# Shaping a nanobody against an RNA 2'-phosphotransferase

The target is an RNA 2'-phosphotransferase from Aeromonas veronii, or possibly one domain of it. The binder is a 116-residue nanobody.

Target sequence: MPPIALYHSTSPELARIILKDGLLPMGRQYVHLSIDIDTAIQVGRRKSNKPVLLQIETDGAMKNGTIFYRGNDIVWLANHISSEFIASHVQE

Starting nanobody: EVQLVESGGGLVQAGGSLGLSCSASGLTSRILEMGWYRQAPGKQREFVARILSGGETYYADTVKGRFTISRDNAKNTVYLQMNSLKPEDTAVYYCSSLPLALPRYWGQGTLVTVSS

Co-folded model of the target and the binder:
């Protein structure tokens, strides 16, 4: 069973798209999600100077049909996540 | 202890307007989202509107153009302005708050009845 929250960090432009359209694999088999905030932020900083943290509400997503898979100790995978269950935290 | 308290519900005639508010207290984490859901008798709870910490708003198609969600960050209060009300808007309206790294919280609901 996944944690109550999982995280994704990305550029502000991609975050805006995800908050509108949902989080999709985009040519990969699965979406990759971090188990904690610090890990997600660190990964995001490698790709953007000002990453946006996204929080996934896993209980709501599962009830809406999202399937979560455990990838390893710190990463979970999902097929897709509706934007309804994705919220953002923008520093500053 | 986290509490969400809705107010503003009542009886209104079709075509009328009504404003709802919801105050959050006891939250120990940053709020990422506040929102409104509704449940008509015998139906599943459905999404109505949400506002994110950055100010972005999202609406269900059935209310878009008629309902407006807004927030007062200083008071941890969210508002739902409902215009051009229809009988099918009759429901118990629930406030929702999603904090960072915590479960979603729900209010106890406020009844809105729209008469034809």

The site takes in the target's loop from Ser83 to Glu92, helical residues including Leu19, Lys20 and Ile37, and strand residues including Gln55 and Glu57. Numbering runs sequentially along each chain, rather than following an antibody scheme. Every structure and binding outcome here is computed, and nothing has been measured.

At the start, the nanobody's CDR1 lies against the target's Ala87 and His89, CDR2 spans the long loop and Leu19, and CDR3 reaches Gln55 and Glu57. Each variant is built on the working design, the best so far, and compared with it. Substitutions always refer to the binder and carry forward only when the variant comes out ahead.

## CDR1 and CDR2 along the target's loop

In our computational screen, E33Q/R50N is predicted to weaken binding. In the starting binder, Glu33 of CDR1 only grazes the target's Glu84 and Ala87, while Arg50 of CDR2 hydrogen bonds to the backbone of Ser83 and Ile86. The variant has no reliable placement, so its contacts are unknown. Asparagine may be too short to stand in for arginine.

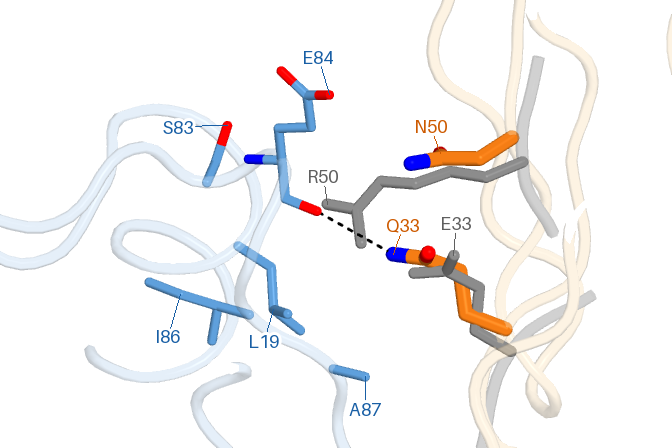
R50N and E33Q near the target's Ser83, Glu84 and Ile86, with old side chains in gray, new ones in orange and target residues in blue. The close-ups each come from a single predicted structure, whose polar contacts are dashed; the description keeps to bonds found in a majority of the models.

E33Q/L52Q/E56L appears strongly beneficial to predicted binding, and it becomes the working design. Gln33 now hydrogen bonds to the target's Ile86 backbone. In CDR2, Gln52 trades leucine's contact with Leu19 for hydrogen bonds to the backbone of Ile86 and Ser88, and Leu56 covers Leu19 where glutamate had no lasting contact. The binder's Arg50 shifts to bond with Ser83 and the Leu19 backbone, and its framework Tyr37 replaces Phe47 against Glu84.

The chemistry makes sense as a package: amides satisfy exposed backbone, a leucine meets a leucine, and two negative charges leave the neighborhood of an acidic site. Since E33Q is in both variants so far, R50N becomes the likelier problem in the first.

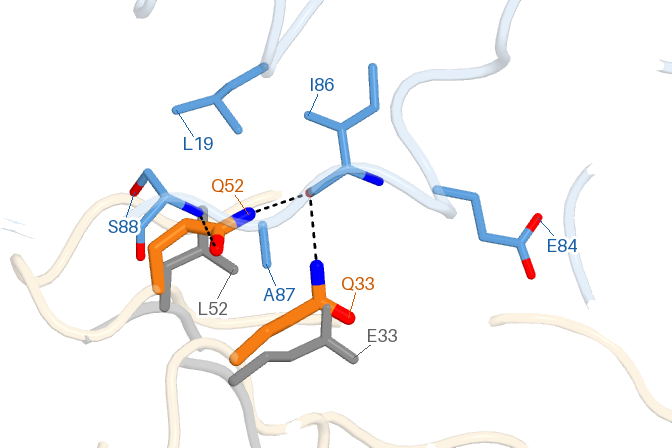
L52Q and E33Q beside the target's Leu19, Ile86 and Ser88.

## CDR3 and the target's Glu57

When you put L100G/R104H into the binder, predicted affinity for the target falls sharply. Leu100 only brushes the target's Ile37 and Gln55, but Arg104 forms a salt bridge with Glu57 and a hydrogen bond to the Glu84 backbone. The model cannot place the variant with confidence. Histidine is shorter and mostly uncharged, so it probably cannot link those two places, and glycine may also loosen CDR3.

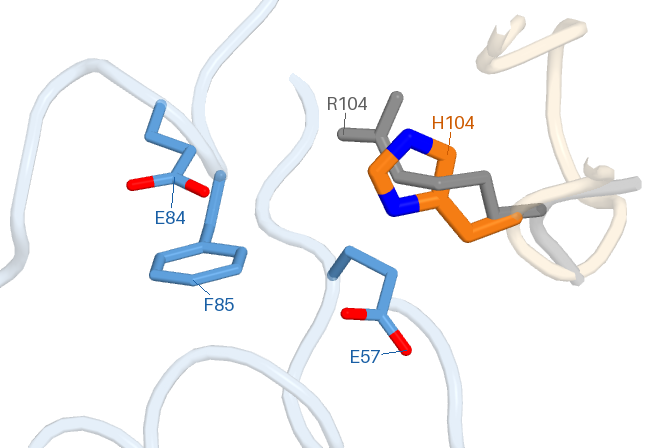
R104H with the target's Glu57, Glu84 and Phe85.

## Around the target's Ser88 and Lys20

If you make L32M/G54L/Y58D in this binder, modelled binding goes down a long way. Met32 stays against the target's Ala87 and His89 and touches Ser88, but gives up leucine's contact with Gln55. Leu54 adds packing against Ser88 and Val90, while Asp58 scarcely reaches the Lys20 that tyrosine leaned on. The binder's Arg50 also loses its hydrogen bonds, and its Tyr37 comes off Glu84. The extra bulk may nudge CDR2 out of position, costing more than the new packing earns.

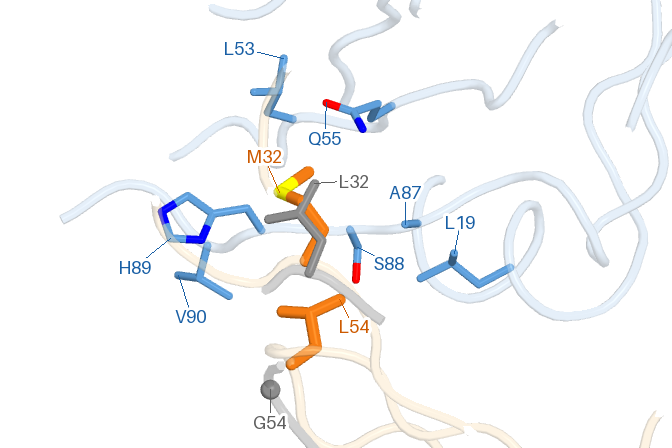
L32M and G54L among the target's Gln55, Ala87, Ser88, His89 and Val90.

## Hydrogen bonds from CDR2 and CDR3

I'd call R50K/P99V/R104K a heavy loser for predicted binding. Arg50 bonds to the target's Leu19 and Ser83, Pro99 bonds through its backbone to Gln55, and Arg104 holds Glu57. No trustworthy pose emerges for the variant. Lysine keeps the charge but lacks arginine's broad, flat array of hydrogen bond donors, so charge alone may not suffice, although valine could share the blame.

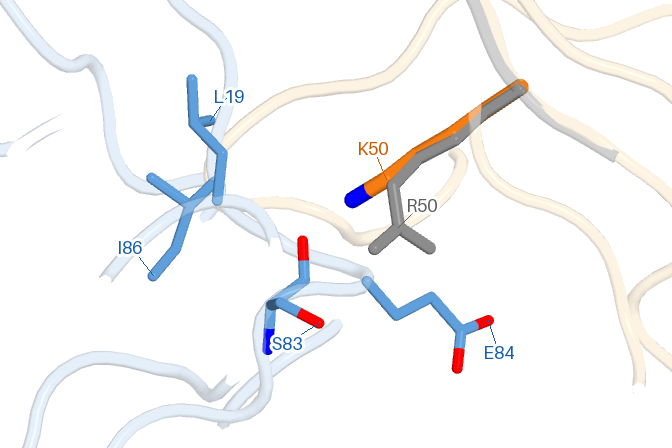
R50K laid onto the earlier design's pose, near the target's Leu19, Ser83 and Glu84.

Predicted binding by the Q52S/P99L variant trails that of the working design by a wide margin. Again the placement is too uncertain to read. Serine probably falls short of the target's Ile86 and Ser88 backbone, which Gln52 reaches. Pro99 meets the target's Gln55 through its backbone, which leucine could in principle do too.

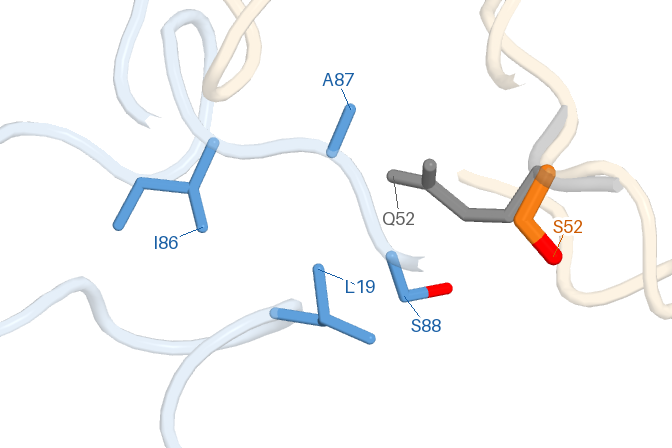
Q52S overlaid on the earlier design's pose, with the target's Ile86, Ala87 and Ser88.

## CDR3 between the target's Ile4 and Ala87

Our screen predicts that P103D/R104L greatly weakens binding. Pro103 rests against the target's Ile4, next to Arg104 and its salt bridge. The variant finds no convincing pose. Leucine cannot pair with Glu57, and aspartate brings a negative charge toward that acidic patch, so both are plausible causes.

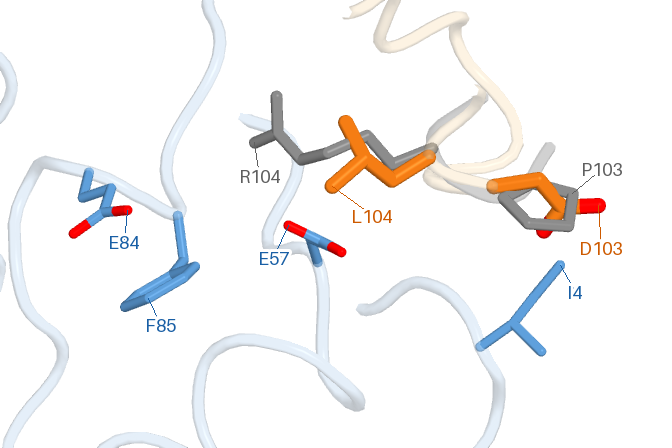
R104L and P103D laid onto the earlier design's pose, beside the target's Ile4, Glu57 and Glu84.

L98I/P103G appears beneficial to modelled binding and joins the working design. Leu98 lay against the target's Glu57, whereas Ile98 meets Ala87, a more natural partner for a hydrocarbon side chain. Gly103 gives up most of proline's contact with Ile4, but the binder's Leu102 gains a backbone hydrogen bond to Gln55, and its Gln52 picks up Leu19. Glycine's flexibility may let CDR3 settle closer, though its share cannot be separated from isoleucine's.

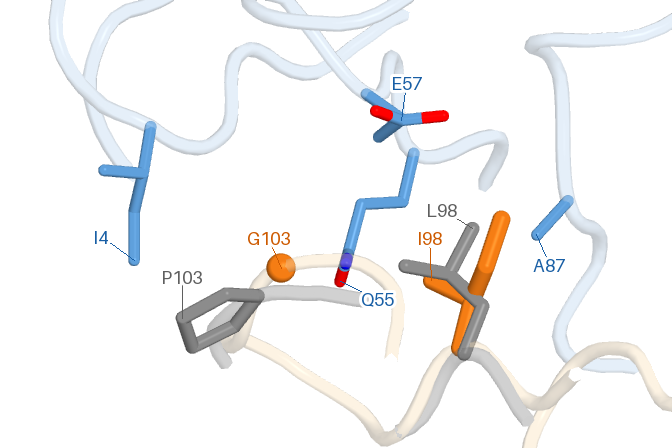
L98I and P103G with the target's Ile4, Gln55, Glu57 and Ala87.

## On either side of the target's Gln55

When you put L32D/R104K into the binder, computed affinity drops steeply. Leu32 normally nestles among the target's Gln55, Ala87, Ser88 and His89. With no dependable pose, I can only infer that burying an aspartate there is costly. Lysine again replaces Arg104, so either change could be responsible.

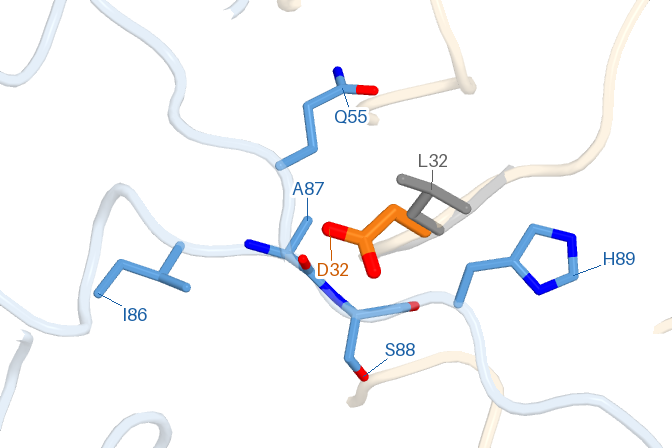
L32D superimposed on the earlier design's pose, among the target's Gln55, Ala87, Ser88 and His89.

If you make Y58N/A101S, predicted binding stays about where it was, and the working design stands. Ser101 keeps alanine's backbone hydrogen bond to the target's Gln55. Asn58 exchanges tyrosine's packing against Lys20 for glancing contacts, while the binder's Arg50 loses its bond to Leu19 and leans on Glu84. Unless the effects cancel, both positions have some latitude, which suggests that losing the tyrosine ring is not by itself what hurt the Y58D variant.

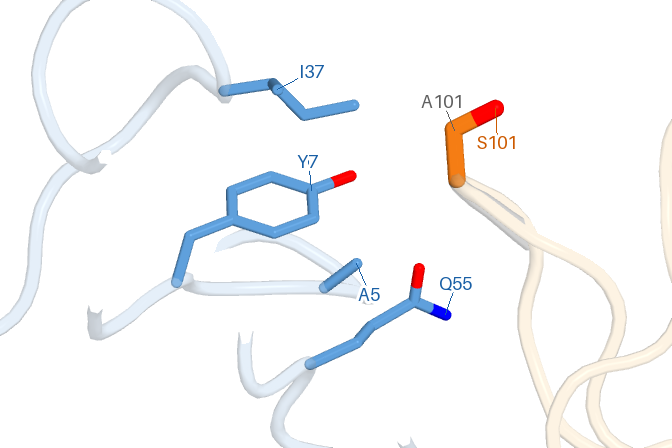
A101S near the target's Ala5, Tyr7, Ile37 and Gln55.

## Aromatic side chains at the interface

I'd call Q52W/L100Y a loser for modelled binding. Trp52 spreads over the target's Leu19, Ser83 and Ala87 and still bonds to the Ile86 backbone, but drops glutamine's bond to Ser88. Tyr100 meets Ile37 just as leucine did. The binder's Arg30 and Gln33 gain hydrogen bonds, yet its Arg50 loses the one to Leu19 and its Tyr58 leaves Lys20. The large ring may crowd CDR2, so touching more of the target need not mean fitting it better.

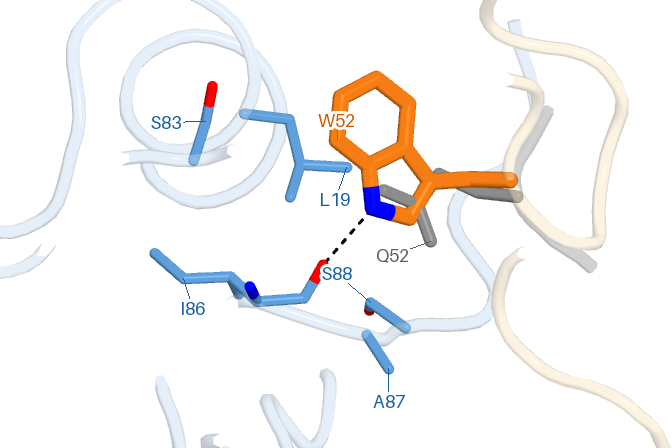
Q52W against the target's Leu19, Ser83, Ile86, Ala87 and Ser88.

Computed binding by the R50N/Q52Y variant falls far behind that of the working design. Both side chains being replaced tie CDR2 to the target, Arg50 at Leu19 and Ser83, and Gln52 at Ile86 and Ser88. The variant's pose is unresolved, but a short amide and a rigid ring seem unlikely to reproduce that network.

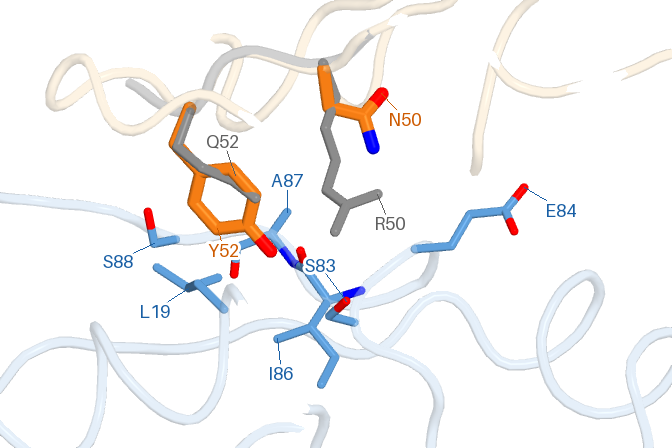
Q52Y and R50N laid onto the earlier design's pose, with the target's Leu19, Ser83, Ile86 and Ser88.

In the screen, G103F/R104N is predicted to weaken binding severely. Gly103 only skims the target's Ile4, and the model offers no credible pose to show whether phenylalanine could reach it. Asparagine has neither the length nor the charge that Arg104 brings to Glu57, and the ring may also restrict the loop.

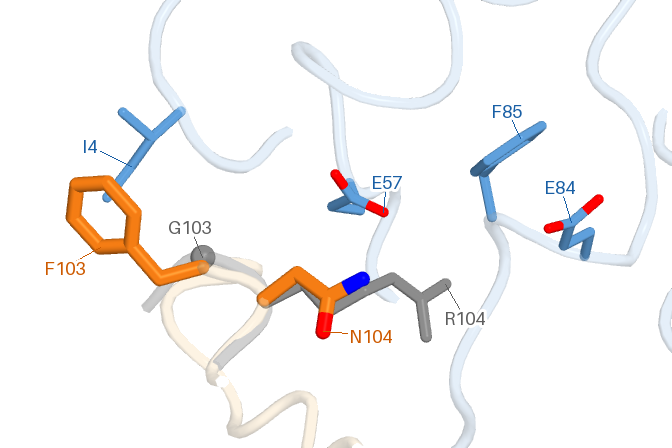
R104N and G103F overlaid on the earlier design's pose, near the target's Ile4, Glu57 and Glu84.

## The CDR3 backbone

L102Q/G103S appears detrimental to predicted binding. Gln102 keeps the backbone hydrogen bond to the target's Gln55, Ser103 is as marginal against Ile4 as glycine was, and the binder's Arg30 even gains a bond to His89. These contacts do not explain the decline.

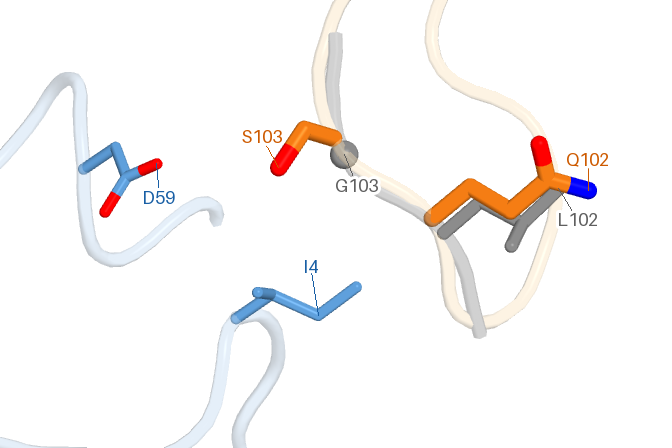
L102Q and G103S with the target's Ile4 and Asp59.

When you put R30S/I98A/P99L into the binder, modelled affinity falls. Ser30 retains little of arginine's contact with the target's His89, and Ala98 hardly reaches Ala87. The binder's Tyr37 also loses its hold on Glu84, and its Arg50 the bond to Leu19. Shrinking Ile98 may remove support for the pose. Leu99 preserves the backbone bond to Gln55, which hints that Q52S was the larger problem in Q52S/P99L.

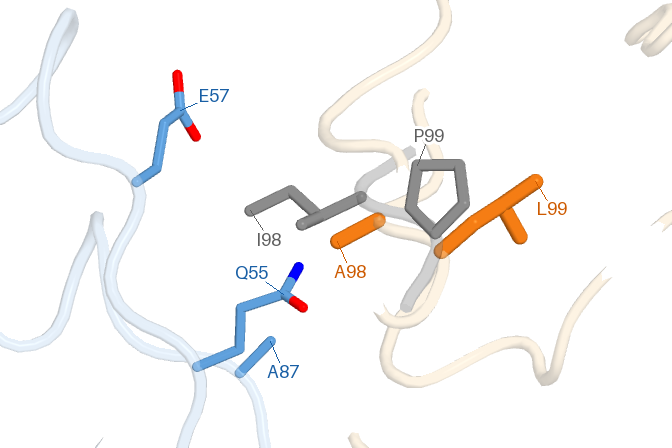
I98A and P99L beside the target's Gln55, Glu57 and Ala87.

## CDR1 near the target's His89

If you make T28I/R30S, predicted binding goes up, and this pair enters the working design. Neither threonine nor isoleucine at 28 has a persistent target contact, and Ser30 again only grazes His89, so the contacts leave the gain unexplained. Arg30 does seem dispensable, which points toward the CDR3 substitutions as the trouble in the previous variant.

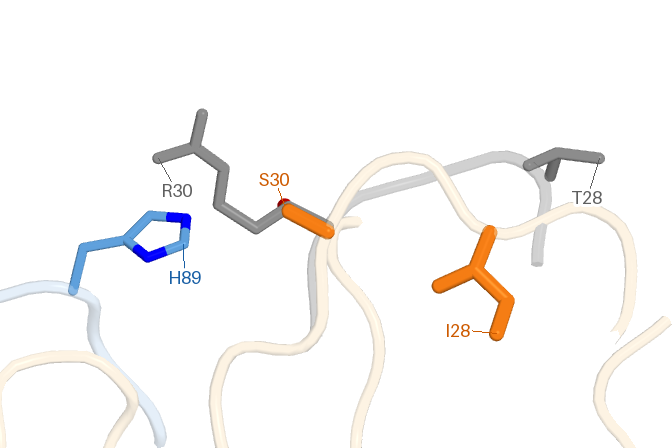
R30S and T28I near the target's His89.

## Charges in CDR2

I'd call Q52E/A101G a major loser for predicted binding. Glu52 bonds to both the backbone and side chain of the target's Ser88, but lets go of Ile86 and Leu19. The binder's Arg50 loses its bond to Ser83, its Ser53 switches from His89 to Ser88, and its Tyr37 no longer rests against Glu84. Gly101 keeps the backbone bond to Gln55. Glutamate has glutamine's shape but cannot donate a hydrogen bond to a backbone carbonyl, a likely handicap here, though a floppier CDR3 may contribute.

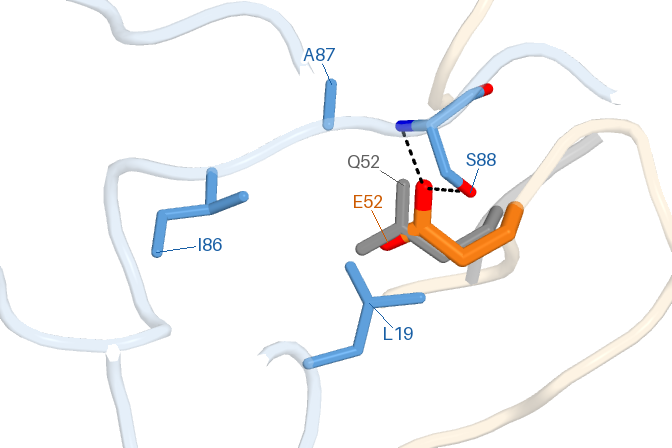
Q52E with the target's Leu19, Ile86, Ala87 and Ser88.

Modelled binding by the R50S/G55R variant trails that of the working design. The binder's Arg55 makes a salt bridge with the target's Glu92, which glycine only brushed, and its Gln33, Phe47 and Gln52 gain contacts too. Ser50, however, has no stable contact, so arginine's bonds to Leu19 and Ser83 are gone. A peripheral salt bridge apparently does not make up for them.

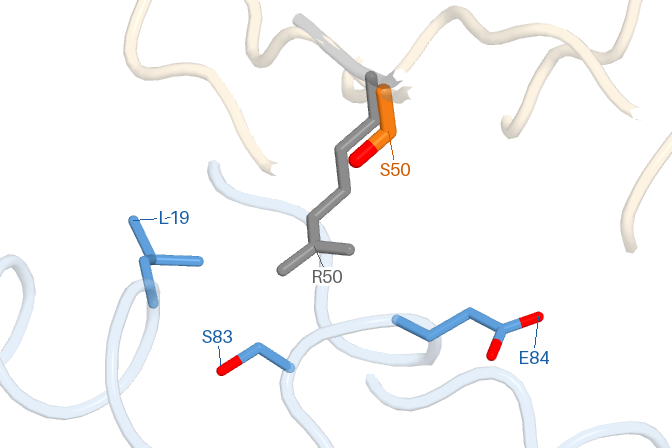
R50S near the target's Leu19, Ser83 and Glu84.

## What the target asks of a binder

The best design carries T28I/R30S/E33Q/L52Q/E56L/L98I/P103G. It is predicted to bind far better than the starting nanobody, with a confidently modelled interface.

Final nanobody: EVQLVESGGGLVQAGGSLGLSCSASGLISSILQMGWYRQAPGKQREFVARIQSGGLTYYADTVKGRFTISRDNAKNTVYLQMNSLKPEDTAVYYCSSIPLALGRYWGQGTLVTVSS

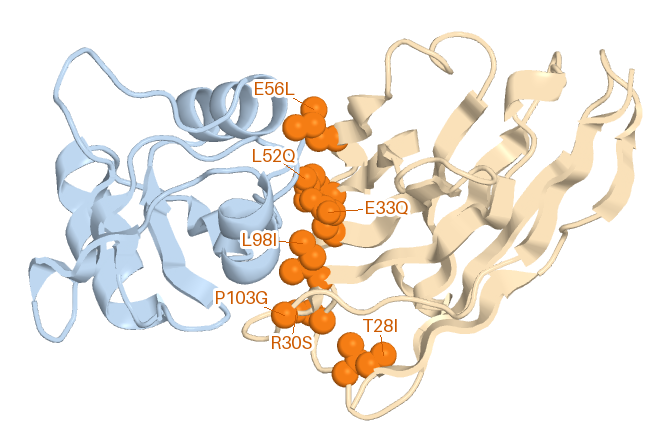
The whole final complex, with the target in pale blue, the binder in pale orange and side chains that differ from the start as orange spheres.

The predictions favor long polar side chains that reach the target's exposed backbone. Gln33 and Gln52 serve Ile86 and Ser88, Arg50 links Leu19 to Ser83, and Arg104 pairs with Glu57 while bonding to the Glu84 backbone. Every variant replacing either arginine or Gln52 fares worse, although each also carries other substitutions.

Around these, the models favor medium-sized hydrophobic residues on the binder: Leu32 against the target's Ala87 and His89, Leu56 over Leu19, and Ile98 on Ala87. Framework Tyr37 holds the target's Glu84. CDR3 engages Gln55 through the backbone of positions 99, 101 and 102, and glycine at 54 and 103 may help the loops fit. Positions 30, 58 and 101 seem more forgiving.

The predictions argue against shortening the arginines at 50 and 104 or swapping them for lysine, placing acids at 32, 52 or 103, and adding bulk at 52 or 54. They favor a binder that keeps its central hydrogen bonds over one that trades them for extra contacts at the edges.